The target is a DUF2789 domain-containing protein from Gammaproteobacteria.

Target sequence: MDRSNHTLACLFSQLGLDNKDTYINDFINKNKGIPADIHLANAGIWNQSQAEFLTQAIAEDSDWAEVVDSLDNLLR

Starting nanobody, numbered sequentially along the chain: QVQLQESGGGLVQAGGSLRLSCAASGTFSSILEDGWYRQAPGKERELVASIILGEFTNYADSVKGRFTISRDNAKNTVYLQMNSLKPEDTAVYYCAVKAYPSRRSREGDWYWGQGTQVTVSS

All structures and binding outcomes here come from prediction, and none has been measured.

The first step combines L53E and R106M, and the complex is predicted to form less readily. In the parent, the best design so far, L53 of CDR2 rests against target L8 and L74. R106 of CDR3 lies against target D69, forms a salt bridge with it, and hydrogen-bonds through its backbone to target N73. The variant cannot be placed reliably on the target. Either a charge among leucines or the lost salt bridge could be responsible, and the starting design remains the parent.

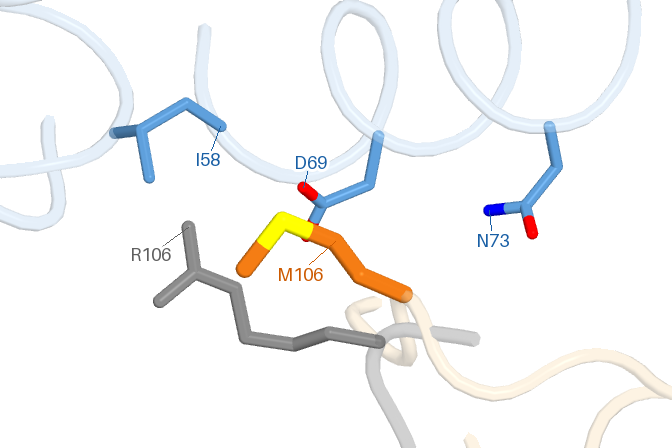
R106M is overlaid on the parent's pose near target I58, D69 and N73, with the old side chain gray, the new one orange and target residues blue. Here and below, any dashes link polar atoms that lie close in one sampled model; only those that persist from model to model count as bonds in the text.

For S30K, in CDR1, the predicted change in binding is negligible. Serine has no consistent contact with the target, whereas lysine reaches target S70 and forms a hydrogen bond. Restraining and partly desolvating a flexible side chain may cost as much as the bond returns. The mutation is not kept.

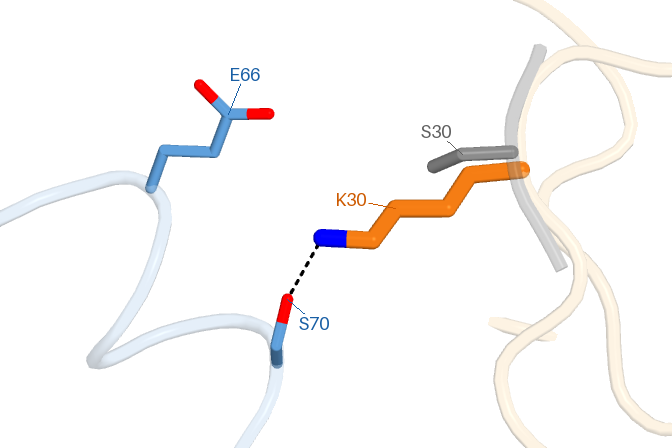
S30K is shown with target E66 and S70.

If L32Y is made, the nanobody is expected to bind worse. This CDR1 leucine sits against target S70 and N73, and with tyrosine no dependable binding arrangement emerges. The larger, rigid ring may not fit the space that leucine occupies, and the parent stands.

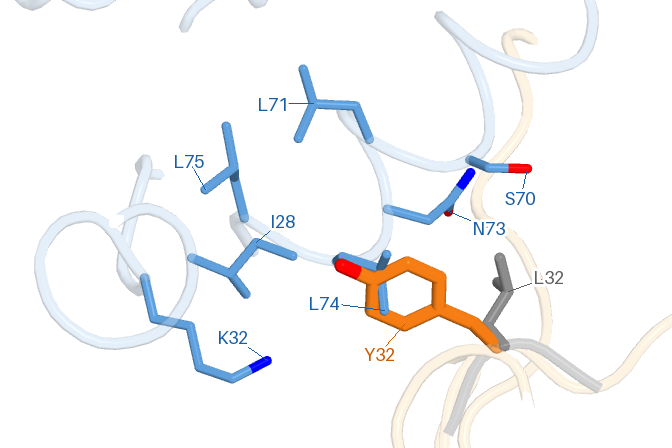
L32Y is overlaid on the parent's pose among target residues including S70, N73 and L74.

With G108Y, in CDR3, the modelled complex forms less readily. The glycine backbone hydrogen-bonds to target N73, while the variant's placement is too uncertain to assign contacts. Glycine allows close approaches and unusual backbone angles, either of which this loop may need. G108 stays.

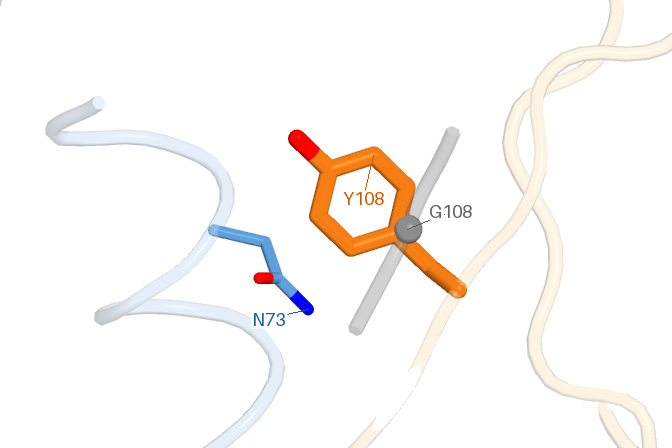
G108Y is shown with target N73.

The computed effect of R106A is a decrease in binding. Alanine has neither the reach nor the charge to pair with target D69, and the variant has no well-defined position on the target. The arginine side chain therefore appears to help anchor CDR3, and it is retained.

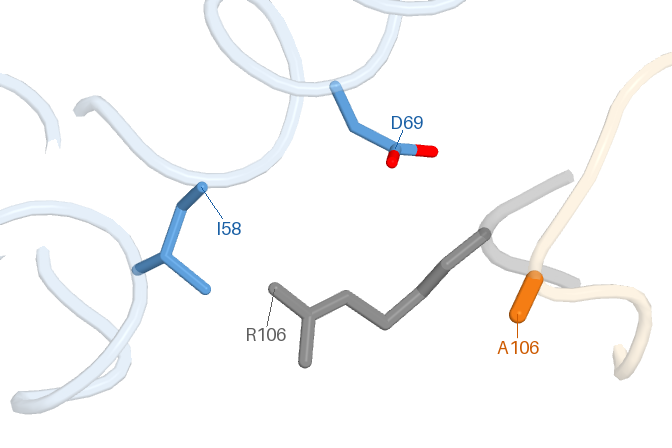
R106A is shown with target I58 and D69.

If R106Y is made instead, the nanobody is predicted to bind worse. Tyrosine offers a large surface for packing but cannot form the salt bridge to target D69, and again no reliable complex results. Bulk alone seems a poor substitute for arginine, so the parent is unchanged.

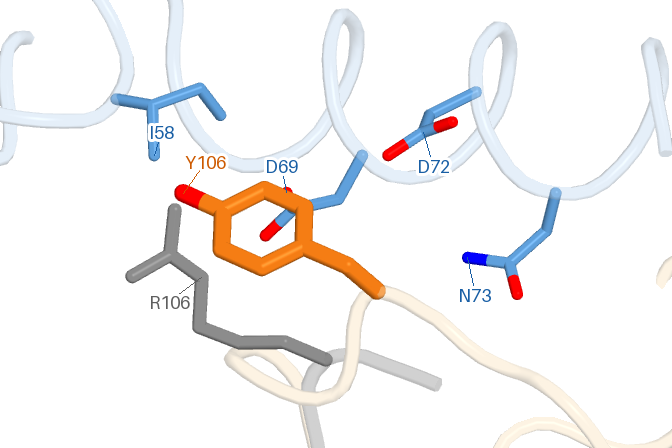
R106Y is overlaid on the parent's pose near target I58, D69, D72 and N73.

When the binder takes both L32R and E107D, the complex is expected to form less readily. In the parent, L32 lies against target S70 and N73, while E107 of CDR3 only grazes N73. The variant's contacts cannot be trusted. Replacing a packed leucine with a long, charged residue is the likelier cause, but this step does not separate the mutations. Both are dropped.

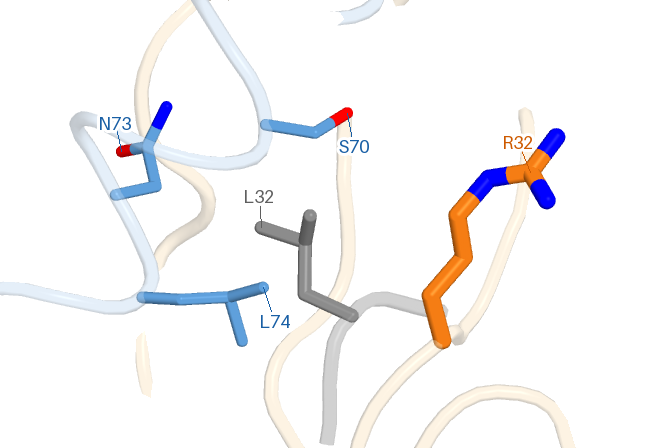
L32R is overlaid on the parent's pose beside target S70, N73 and L74.

For N58S with D109Y, predicted binding is essentially unchanged. N58 of CDR2 hydrogen-bonds to target N25 and N29, whereas serine simply rests against N25. CDR3 position 109 makes no lasting contact with either side chain. Elsewhere, binder F56 gains packing with target L8, and binder K98 loses its packing with target N73. These shifts may offset one another, and neither mutation is carried forward.

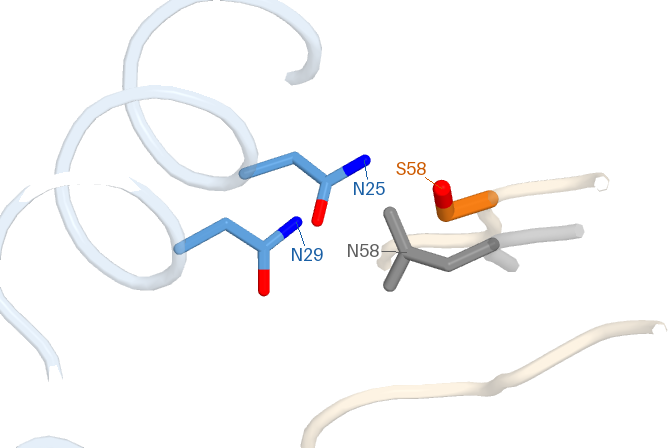
N58S is shown with target N25 and N29.

If R106M is made alone, the nanobody is predicted to bind worse. Methionine is long and flexible but uncharged, and the variant finds no convincing placement. With the same result from alanine and tyrosine, the salt bridge to target D69 is the probable missing feature, and arginine stays. This mutation could account for the first step by itself, leaving the effect of L53E unknown.

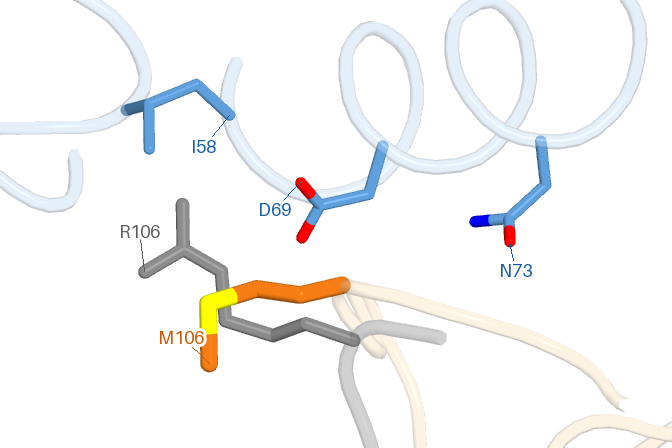
R106M is overlaid on the parent's pose near target I58, D69 and N73.

With N58G, the complex is predicted to form far more readily. Glycine gives up the hydrogen bonds to target N25 and N29 and only brushes N25, but its neighbours gain. Binder S50 now hydrogen-bonds to target N25, binder I52 packs against that same residue, and binder F56 reaches target L8. Binder K98 loses its packing with target N73.

Removing the side chain plausibly lets CDR2 settle closer to the target helix. Serine brought no such benefit alongside D109Y, so even a small side chain may obstruct, or glycine's backbone freedom may matter. This variant becomes the parent.

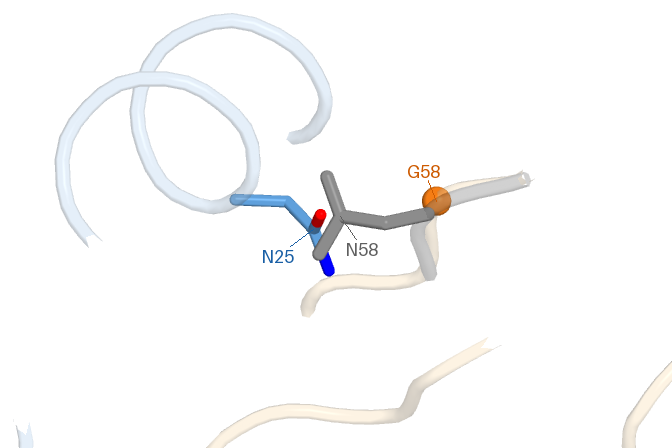
N58G is shown beside target N25, with the previous binder overlaid on the new pose.

The computed effect of K98F, in CDR3, is a large decrease in binding. Lysine hydrogen-bonds to the backbone of target N73, a residue that phenylalanine scarcely contacts. The backbones of binder R106 and G108 also lose their bonds to N73, and binder L32 parts from target S70. The bulky ring seems to displace the surrounding loops, and it is not adopted.

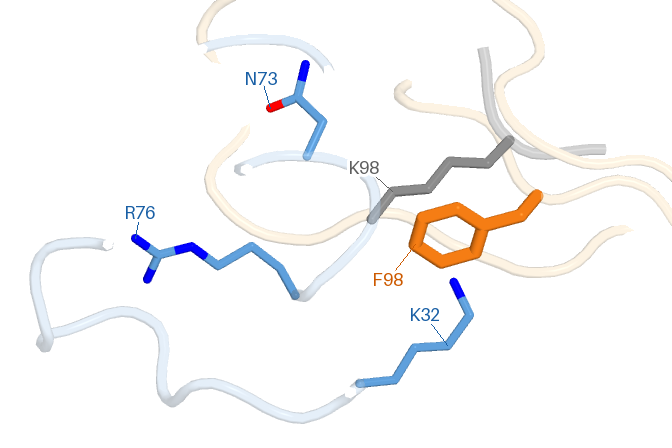
K98F is shown with target K32, N73 and R76.

If F56L is made, the nanobody is expected to bind far worse. In the parent, this CDR2 phenylalanine spans target L8, A9, D21 and I24. Leucine keeps D21 and I24, along with a backbone hydrogen bond to target N25, but loses L8 and A9. Covering the whole patch apparently takes the breadth of the ring as well as its hydrophobicity. F56 remains.

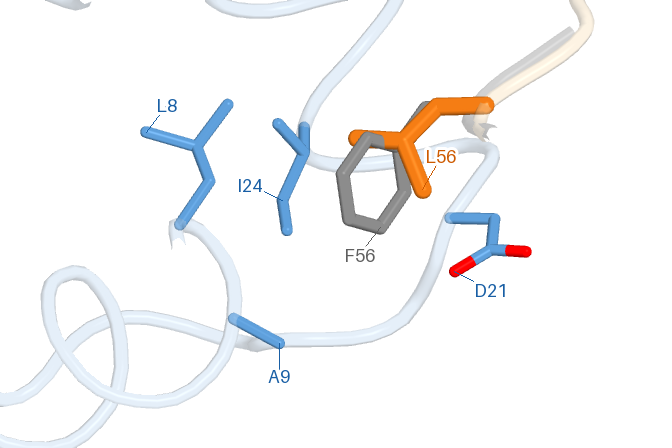
F56L is shown with target L8, A9, D21 and I24.

When the binder undergoes D34E and K98L together, the modelled complex forms more readily. CDR1 position 34 has no persistent target contact before or after. At position 98, the hydrogen bond to the backbone of target N73 gives way to packing against target L74. Meanwhile, binder L53 and Y100 lose their packing with target L74 and N73, respectively. Leucine may supply a hydrophobic contact without the disruption seen with phenylalanine, although an indirect contribution from E34 cannot be excluded. Both mutations pass into the new parent.

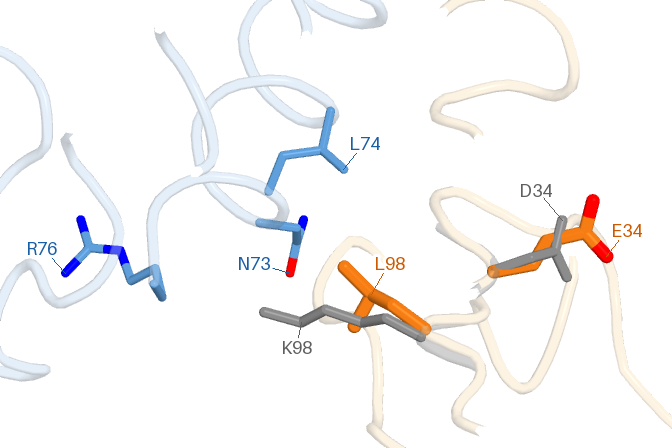
K98L and D34E are shown with target N73, L74 and R76.

For S50D, in CDR2, the prediction is an increase in binding. Aspartate hydrogen-bonds to target N25 and N29 as serine does, though a backbone bond to N25 disappears. Binder L53 also regains its contact with target L74. The partners alone do not explain the gain, but a carboxylate may accept stronger hydrogen bonds from the asparagine amides than a hydroxyl does. S50D joins the parent.

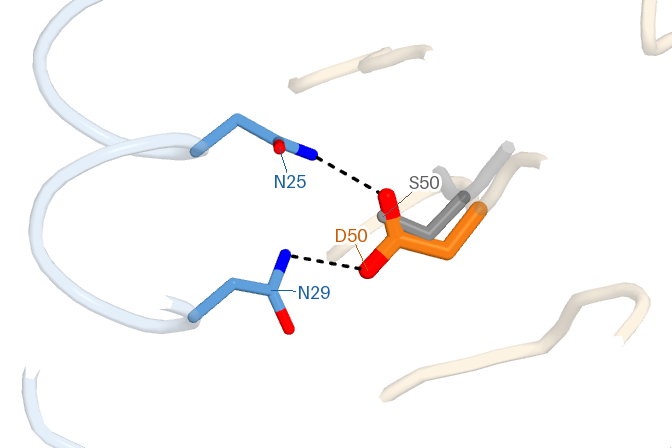
S50D is shown with target N25 and N29.

If L32V and L53F are made together, the nanobody is predicted to bind far worse. Binder L32 fits against target S70, N73 and L74, whereas the shorter valine only skims L74. At position 53, phenylalanine keeps target L8 but trades L74 for S70. Binder E33 gains contact with target L74, evidently without compensating. Poorer packing around L74 is a reasonable explanation, though neither mutation can be blamed alone. Both are discarded.

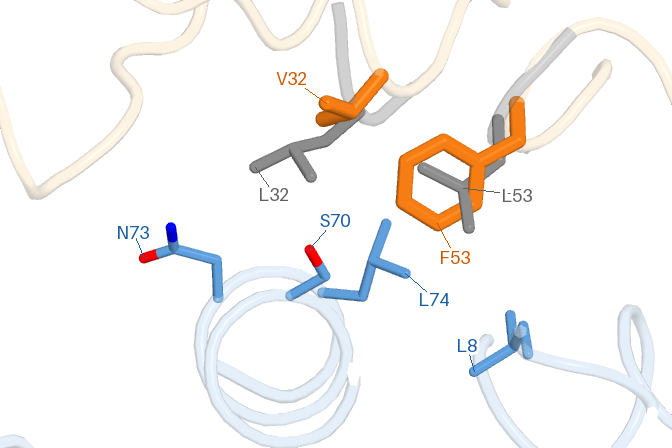
L53F and L32V are shown with target L8, S70, N73 and L74.

With G58N, the complex is expected to form far less readily. The restored asparagine again hydrogen-bonds to target N25 and N29, and binder F56 gains packing with N25. However, binder D50 loses its bond to N25, framework L47 loses contact with target N29, and binder L32 leaves target L74. Asparagine probably crowds its neighbours and competes for their partners, so its own bonds come at a net cost. The parent keeps glycine.

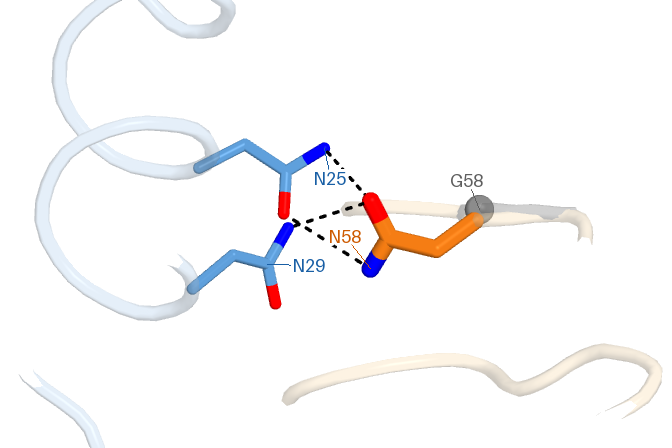
G58N is shown beside target N25 and N29, with the previous binder overlaid on the new pose.

The best design overall carries D34E, S50D, N58G and K98L. It is predicted to bind far better than the starting nanobody, and its interface is modelled with confidence.

Final sequence: QVQLQESGGGLVQAGGSLRLSCAASGTFSSILEEGWYRQAPGKERELVADIILGEFTGYADSVKGRFTISRDNAKNTVYLQMNSLKPEDTAVYYCAVLAYPSRRSREGDWYWGQGTQVTVSS

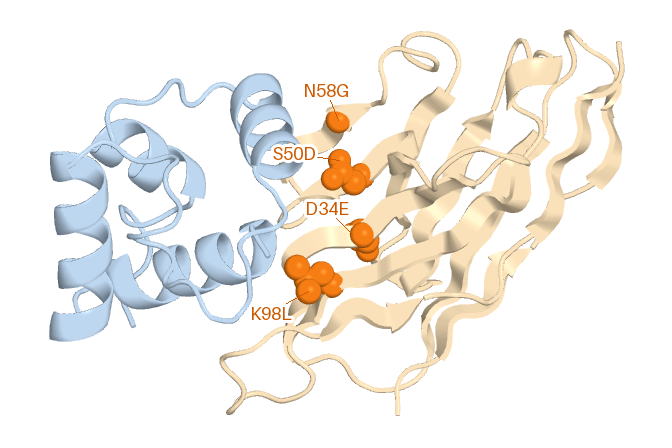
The whole final complex is shown with the target pale blue, the binder pale orange and the side chains that differ from the start as orange spheres.

Against this target, the predictions favor a binder that covers the hydrophobic residues L8, I24, I28 and L74 with closely fitted side chains. In the nanobody these are the aromatic F56 and the aliphatic L32, I52, L53 and L98, the last tested only together with E34. Polar contacts complete the interface. Target N25 and N29 are best served by aspartate at binder position 50, with glycine at 58 apparently leaving room. Binder R106 pairs with target D69, and binder E33, which is never varied, pairs with target K32. Target N73 hydrogen-bonds to binder Y100 and to the backbones of R106 and G108.

The predictions disfavor an uncharged residue at binder position 106, aromatic rings at 32, 98 or 108, leucine in place of the ring at 56, and asparagine at 58. They also caution against adding a hydrogen bond for its own sake, since its value appears to depend on how well the neighbouring residues still fit.